Fitting a minibinder to a Hymenobacter thioredoxin domain-containing protein

A tyrosine sits in a loop just ahead of a helix, beside a patch of nonpolar strand residues. This is the site on our target, a thioredoxin domain-containing protein from Hymenobacter, possibly shown as a single domain. All structures and binding outcomes here are computed, and none is measured.

Target: MPLTTVLPDSSPAAEATVLLVLLPPVGTAQPVRAATLAALQALQQRLGSVIRVLTVDEGSYPVVVRSFAPVDLPAFVLVRRGVELWRQQGLPEGEFIVAELLSKLAPPGAAEPAAG

Starting binder: SNEIEKEKKKAEEIFEEVVEKNSKASKEFLEKLLKIHEEYLKKILSKGLKSFIVYLLLMAEEAEEKKQ

Here is the predicted structure of the unmutated complex.
Amino acid sequence: MPLTTVLPDSSPAAEATVLLVLLPPVGTAQPVRAATLAALQALQQRLGSVIRVLTVDEGSYPVVVRSFAPVDLPAFVLVRRGVELWRQQGLPEGEFIVAELLSKLAPPGAAEPAAG
Amino acid sequence: SNEIEKEKKKAEEIFEEVVEKNSKASKEFLEKLLKIHEEYLKKILSKGLKSFIVYLLLMAEEAEEKKQ
Repeated sequence: MPLTTVLPDSSPAAEATVLLVLLPPVGTAQPVRAATLAALQALQQRLGSVIRVLTVDEGSYPVVVRSFAPVDLPAFVLVRRGVELWRQQGLPEGEFIVAELLSKLAPPGAAEPAAG
Repeated sequence: SNEIEKEKKKAEEIFEEVVEKNSKASKEFLEKLLKIHEEYLKKILSKGLKSFIVYLLLMAEEAEEKKQ
């Protein structure tokens, strides 16, 4: 791995779970943008290697951001293997967010398929 | 169908945007982006647009980090 880039069909990106953070352009909504960025470093640390936090700035990548059709920015989109598992407008706050994000990665239907 | 053609067109627009924003990157990086685009087109029905976008963005970030 360190000597050779991963192969396309077995790349870490294809298996990565990513939390996309769609940001308004620099200079737009600066207090909200700054608060969001300040929170992301701690969020990444709490998520460890399970979820990679990736920022996408609308000023730099407007077509990419629009392809997710966010209602407003900043927006958060959890993606795993091409499947969107969760999204939210605005900075998710509180100590609950990490548990919520990790819960989206649990296998469907817990260990016991009880009464439906 | 119209849904598949719309996704292909969005993928092309996204690919062009990523290439343009990274146009100062090395020739080797640009060749890797082209390979990712080709693989997506071959697998469009099985992987979906969101997987393609995430892959492109992660590769762009890795290339930026390996720039020394």

The binder has three helices and is the first working design. Each mutant is made from the working design and compared with it.

What follows from Y to S at position 55, L to E at 58 and E to Y at 61?

Prediction: This is expected to hurt. In the third helix, binder Y55 hydrogen-bonds to target S11, L58 rests on target A13, R52 and L54, and E61 pairs with target R52. The mutant has no reliable placement, perhaps because it loses a ring and brings charge onto nonpolar surface.

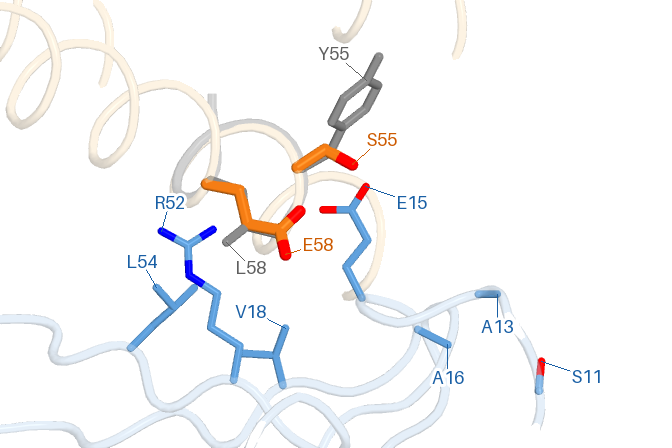
Substitutions L to E at 58 and Y to S at 55 near target S11, A13, R52 and L54, with old side chains gray, new ones orange and the target blue. Throughout, dashed lines are the polar contacts of just the one model drawn; the text counts only contacts that most of the models share.

How about I to M at position 14, S to Q at 51 and L to N at 57?

Prediction: These should hurt badly, and the binding position becomes uncertain. Binder I14 and S51 only graze the target, while L57 lies against target L54 and Y61. Polar asparagine probably replaces that packing poorly.

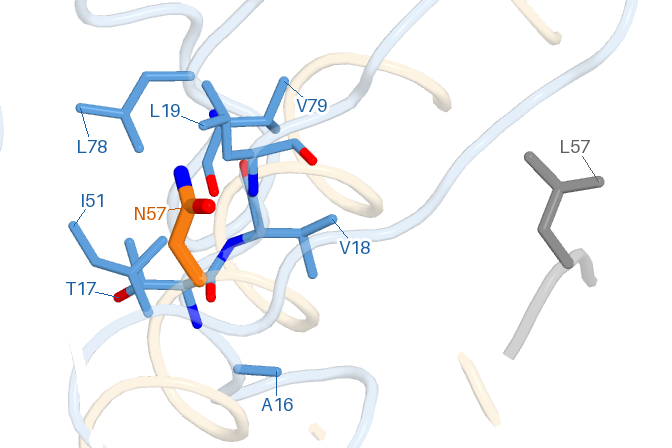
L to N at 57, overlaid on the earlier pose, near target V18, L19 and V79.

What of E to I at positions 17 and 39, L to M at 58 and E to T at 61?

Prediction: The set is expected to hurt. Binder E17, in the first helix, hydrogen-bonds to the backbone of target V63 and V64. Isoleucine's side chain cannot, which may explain why no dependable complex emerges.

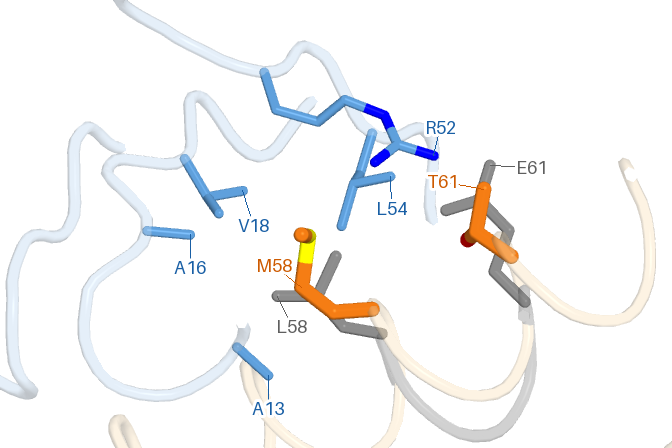
L to M at 58 and E to T at 61 near target A13, R52 and L54.

What comes of E to K at position 13, V to Q at 54 and Y to W at 55?

Prediction: Expect them to hurt greatly. Binder V54 nestles against target V18 and V79, an unlikely home for an amide, and tryptophan lacks the hydroxyl of Y55. The model cannot place this mutant with confidence.

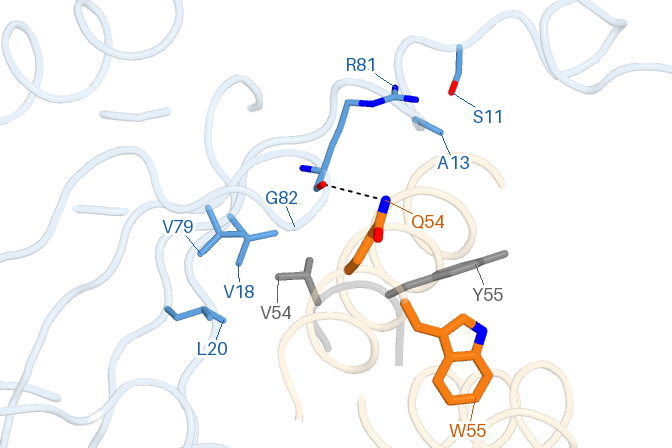
V to Q at 54 and Y to W at 55 near target S11, V18 and V79.

How does the binder fare with E to A at position 17, L to W at 57, L to F at 58 and E to Q at 61?

Prediction: The changes are expected to hurt, leaving the pose in doubt. Rings may fit the two leucine sites poorly, but the hydrogen bonds of binder E17 go too, so the cause is unclear.

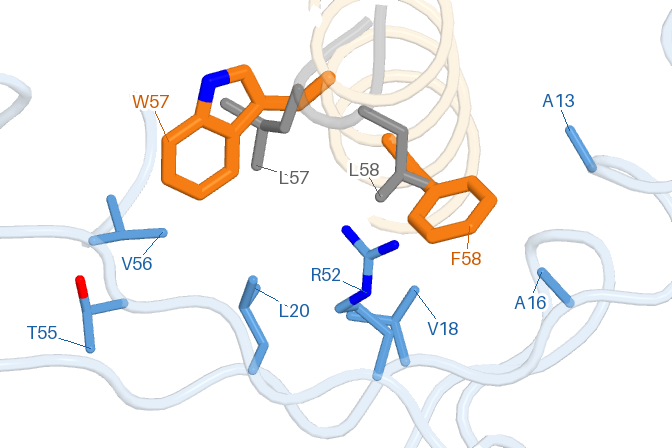
L to F at 58 and L to W at 57 near target A13, V18 and L20.

What about I to T at position 53 and L to S at 58?

Prediction: This pair should hurt. Binder I53 leans on target F68, and L58 reaches the target's strands. Smaller, polar side chains probably cover both spots less well, and no firm pose is found.

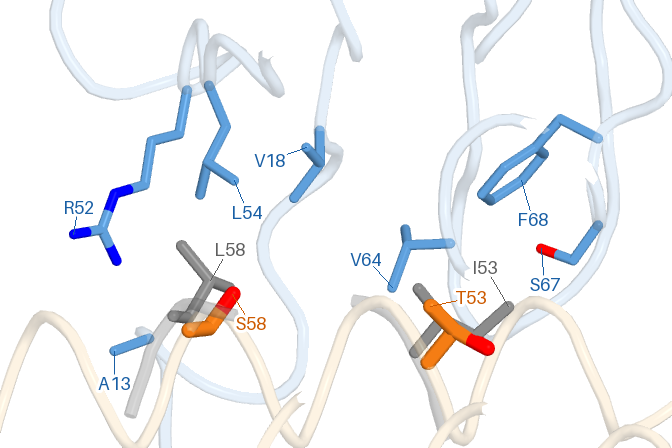
L to S at 58 and I to T at 53 near target L54 and F68.

What happens with E to Y at position 17, I to V at 53 and L to A at 57?

Prediction: They are expected to hurt. Trimming binder I53 and L57 likely loosens the packing on target F68 and Y61, while position 17 loses its carboxylate. The docking is unresolved.

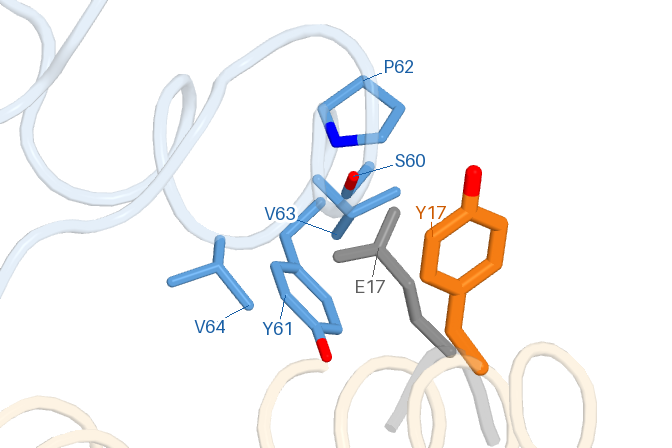
E to Y at 17 near target Y61, V63 and V64.

And E to Y at position 17 with L to S at 57 and K to S at 66?

Prediction: These too should hurt, with no trustworthy pose. Binder K66 has no lasting hold on the target, so suspicion falls on positions 17 and 57, which flank target Y61.

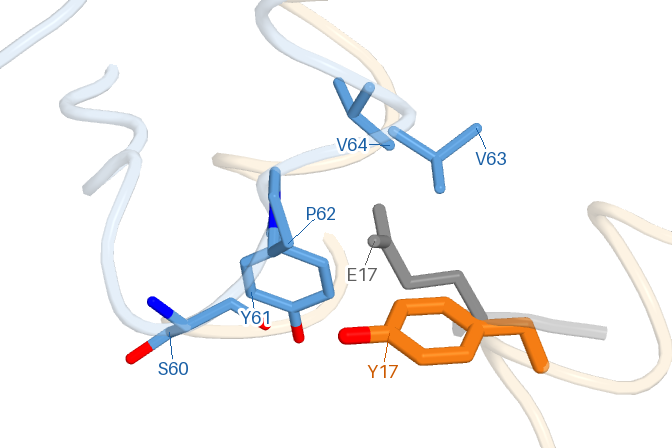
E to Y at 17, superposed on the earlier pose, near target Y61, P62 and V63.

What results from K to A at position 32, K to Y at 50, I to F at 53 and E to L at 61?

Prediction: They are expected to hurt severely. Binder K50 lies along target F68 and pairs with target E84. This mutant gives up that charge and the one at 61, and its new rings may crowd target F68. Its position is uncertain.

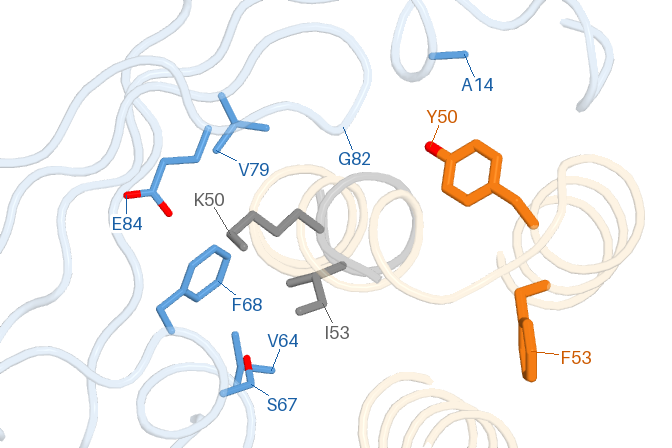
K to Y at 50 and I to F at 53, placed on the earlier pose, near target F68 and E84.

What do I to T at position 14, E to H at 17 and V to H at 54 do?

Prediction: They should hurt, and no clear binding mode remains. Histidine is plausibly a poor substitute both for the carboxylate at binder 17 and for the compact valine facing target V18 and V79.

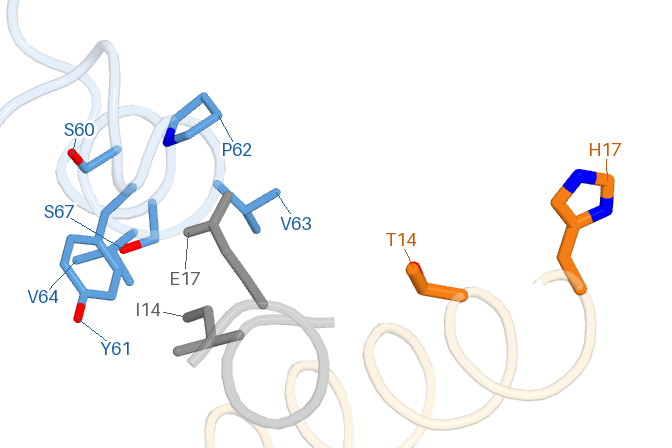
E to H at 17 and I to T at 14, set on the earlier pose, near target V63, V64 and S67.

How about I to M at position 14, E to R at 17 and E to D at 39?

Prediction: This is expected to hurt. Backbone NH groups at the start of a helix, where target V63 and V64 sit, favor an acceptor such as glutamate. Arginine is a positive donor, a possible reason the mutant finds no convincing fit.

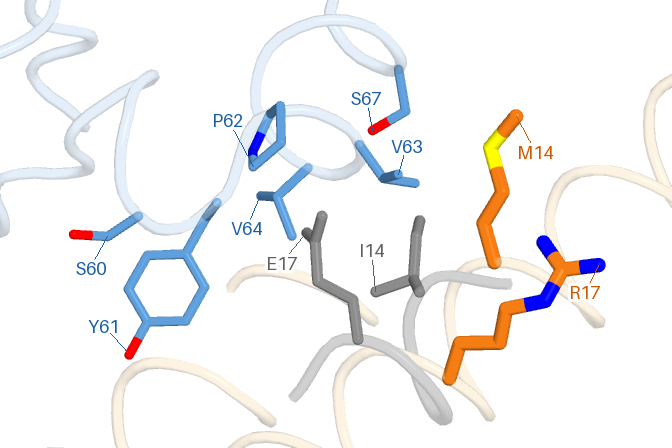
E to R at 17 and I to M at 14 near target V63, V64 and S67.

What of E to T at position 17, L to W at 57, L to M at 58 and E to I at 61?

Prediction: The combination should hurt, and its pose is unreliable. Threonine may be too short to reach the target backbone, and both binder leucines change shape.

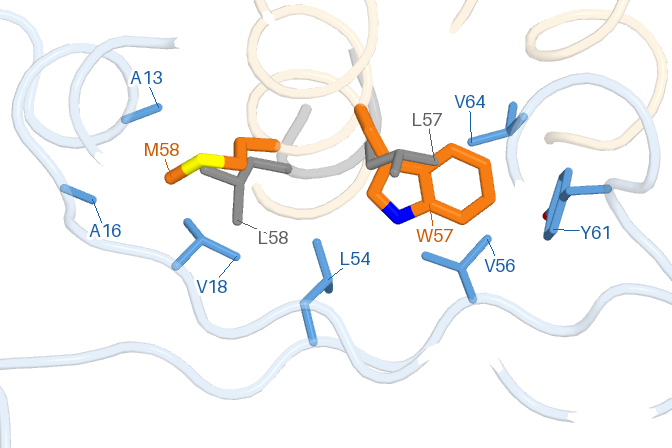
L to M at 58 and L to W at 57 near target V18, L54 and Y61.

What follows from E to P at position 17, K to A at 43 and K to V at 50?

Prediction: These are expected to hurt. Proline may bend the binder's first helix, and valine cannot pair with target E84. The complex stays poorly defined.

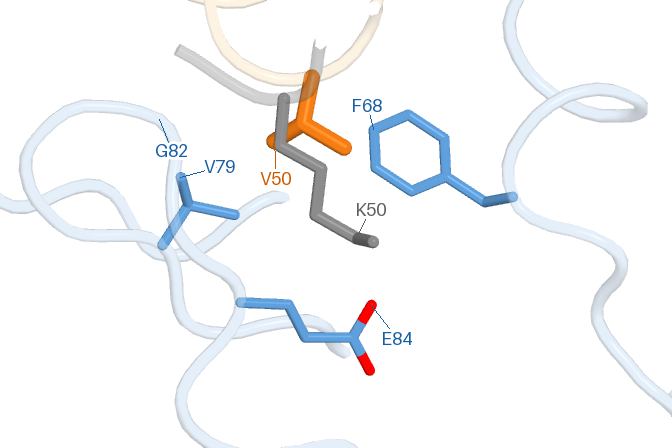
K to V at 50 near target F68 and E84.

What comes of K to R at positions 10 and 32, K to Q at 21 and E to N at 39?

Prediction: This is expected to help greatly, and the mutant becomes the working design. Binder Q21 packs on target S60 and Y61 as lysine did, and adds a hydrogen bond to the S60 backbone. That may be the gain, though no mutant tests it alone. Neither arginine holds the target, binder 39 lets go of target P8, and binder E61 loses its salt bridge with target R52.

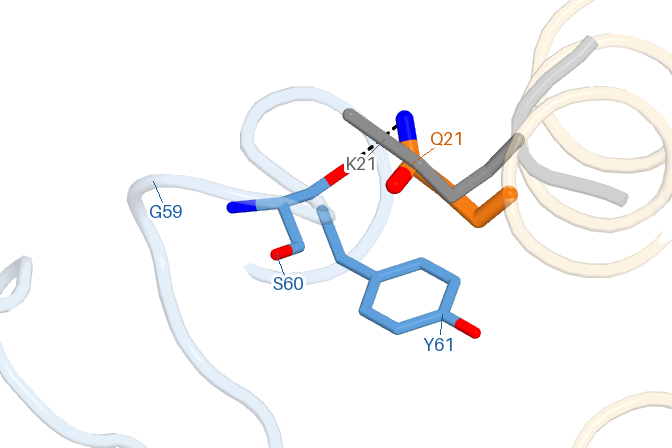
K to Q at 21 near target G59, S60 and Y61.

What about N to P at position 22, K to R at 50 and E to K at 61?

Prediction: Expect these to hurt badly, with no secure placement. Proline removes the hydrogen bond from binder N22 to target Y61 and may distort the helix. Binder K50 is already close to positive target R87, where arginine may sit less comfortably, and lysine at 61 could repel target R52.

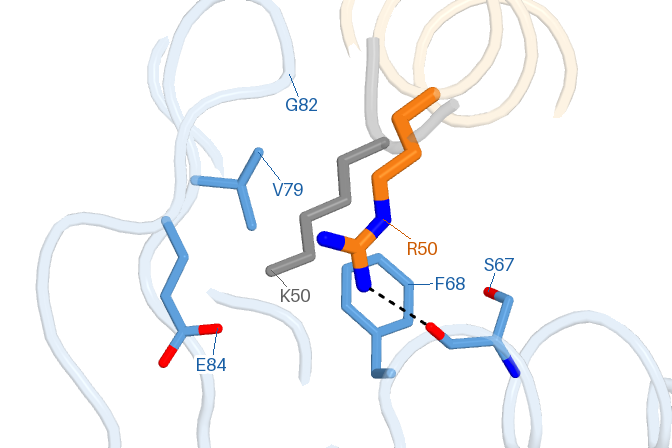
K to R at 50 near target F68 and E84.

What happens with E to D at position 13, G to P at 48 and S to G at 51?

Prediction: The trio is expected to help, and is carried forward. Binder P48 meets target G82, which glycine did not, and may stiffen the loop before the third helix. Binder D13 and G51 still only brush the target. Binder Y55 regains a hydrogen bond to target S11, while binder V18 leaves target Y61.

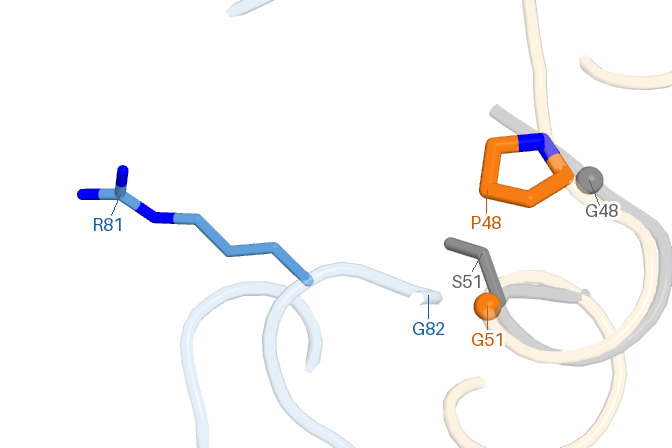
G to P at 48 and S to G at 51 near target R81 and G82.

What do E to R at position 3 and S to Q at 46 do?

Prediction: They should help, and both join the working design. Neither binder position, in the first helix or the loop, steadily touches the target before or after, so the contacts offer no explanation.

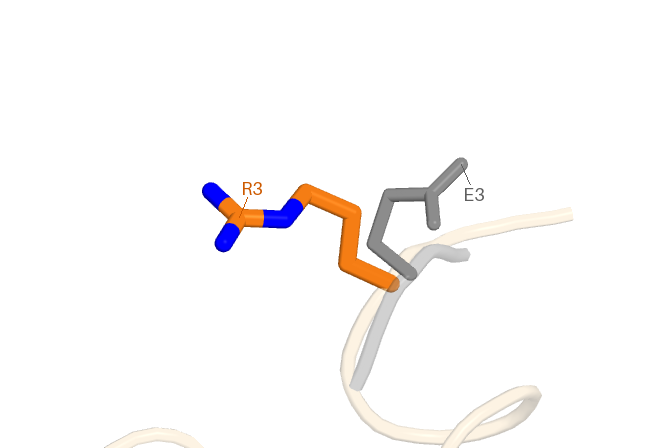
E to R at 3, with no target residue near enough to draw.

How about K to R at position 6 and Y to S at 55?

Prediction: This is expected to hurt greatly. Binder R6, like the lysine, stays clear of the target. Binder Y55 rested on target A13 and A14, but serine meets target L7 in a shifted pose. Binder E17 loses its hold on target Y61 and V63, while binder K27, L30 and E31 move onto target Y61 and V64. The ring probably helped keep the binder in register.

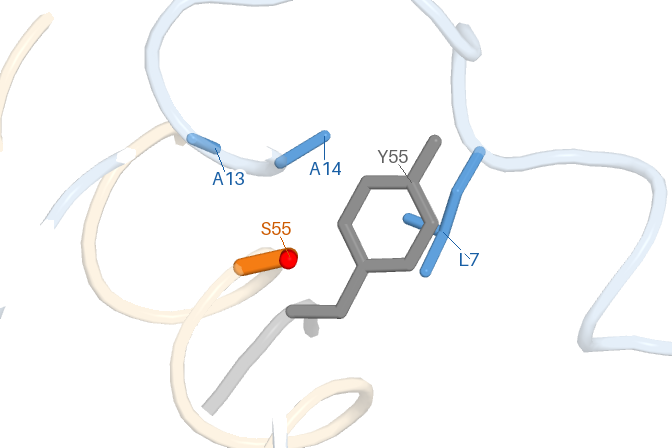
Y to S at 55 near target L7, A13 and A14.

What of D to E at position 13, K to N at 43 and K to I at 47?

Prediction: These are expected to make little difference, and are not kept. Binder N43 and I47 newly touch target V6, and position 13 still skims target V63. Extra contact at the rim apparently adds little.

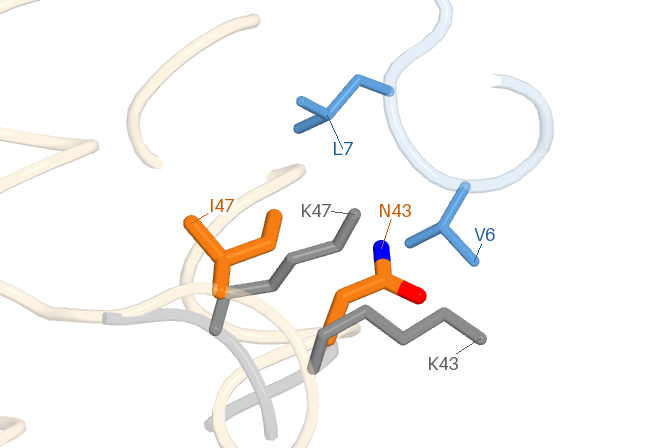
K to I at 47 and K to N at 43 near target V6 and L7, with the old binder overlaid on the new pose.

The best design is the working design that gained R3 and Q46. It also carries R10, D13, Q21, R32, N39, P48 and G51. It is predicted to bind far better than the start, with a confidently modelled interface.

Final binder: SNRIEKEKKRAEDIFEEVVEQNSKASKEFLERLLKIHENYLKKILQKPLKGFIVYLLLMAEEAEEKKQ

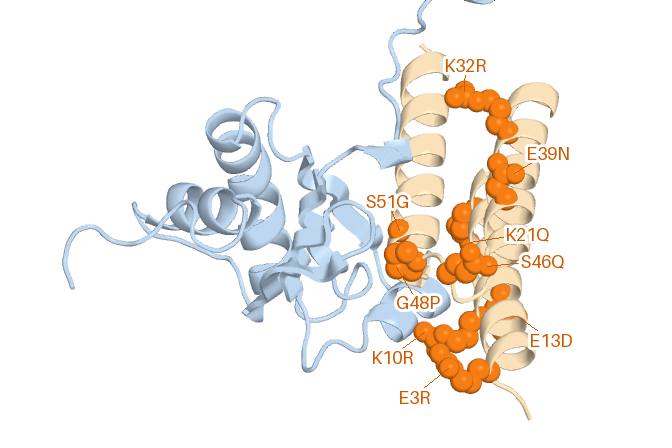
The final complex, with the target pale blue, the binder pale orange and side chains that differ from the start as orange spheres.

Substitutions always came in groups, so preferences at single positions are inferred. Around target Y61, the predictions favor polar binder side chains: E17 for the backbone of target V63 and V64, Q21 for that of target S60, and N22 for the tyrosine itself.

Along the third helix they favor aliphatic packing, with binder I53 on target V64 and F68, V54 on target V18 and V79, and L57 and L58 around target L54. Binder Y55 supplies a ring against target A13 and A14. At the edges, binder P48 meets target G82, K50 pairs with target E84, and E65 now pairs with target R52.

The predictions disfavor replacing binder E17 or K50, shrinking Y55, putting proline in the first helix, and swapping the aliphatic residues for polar, smaller or aromatic ones.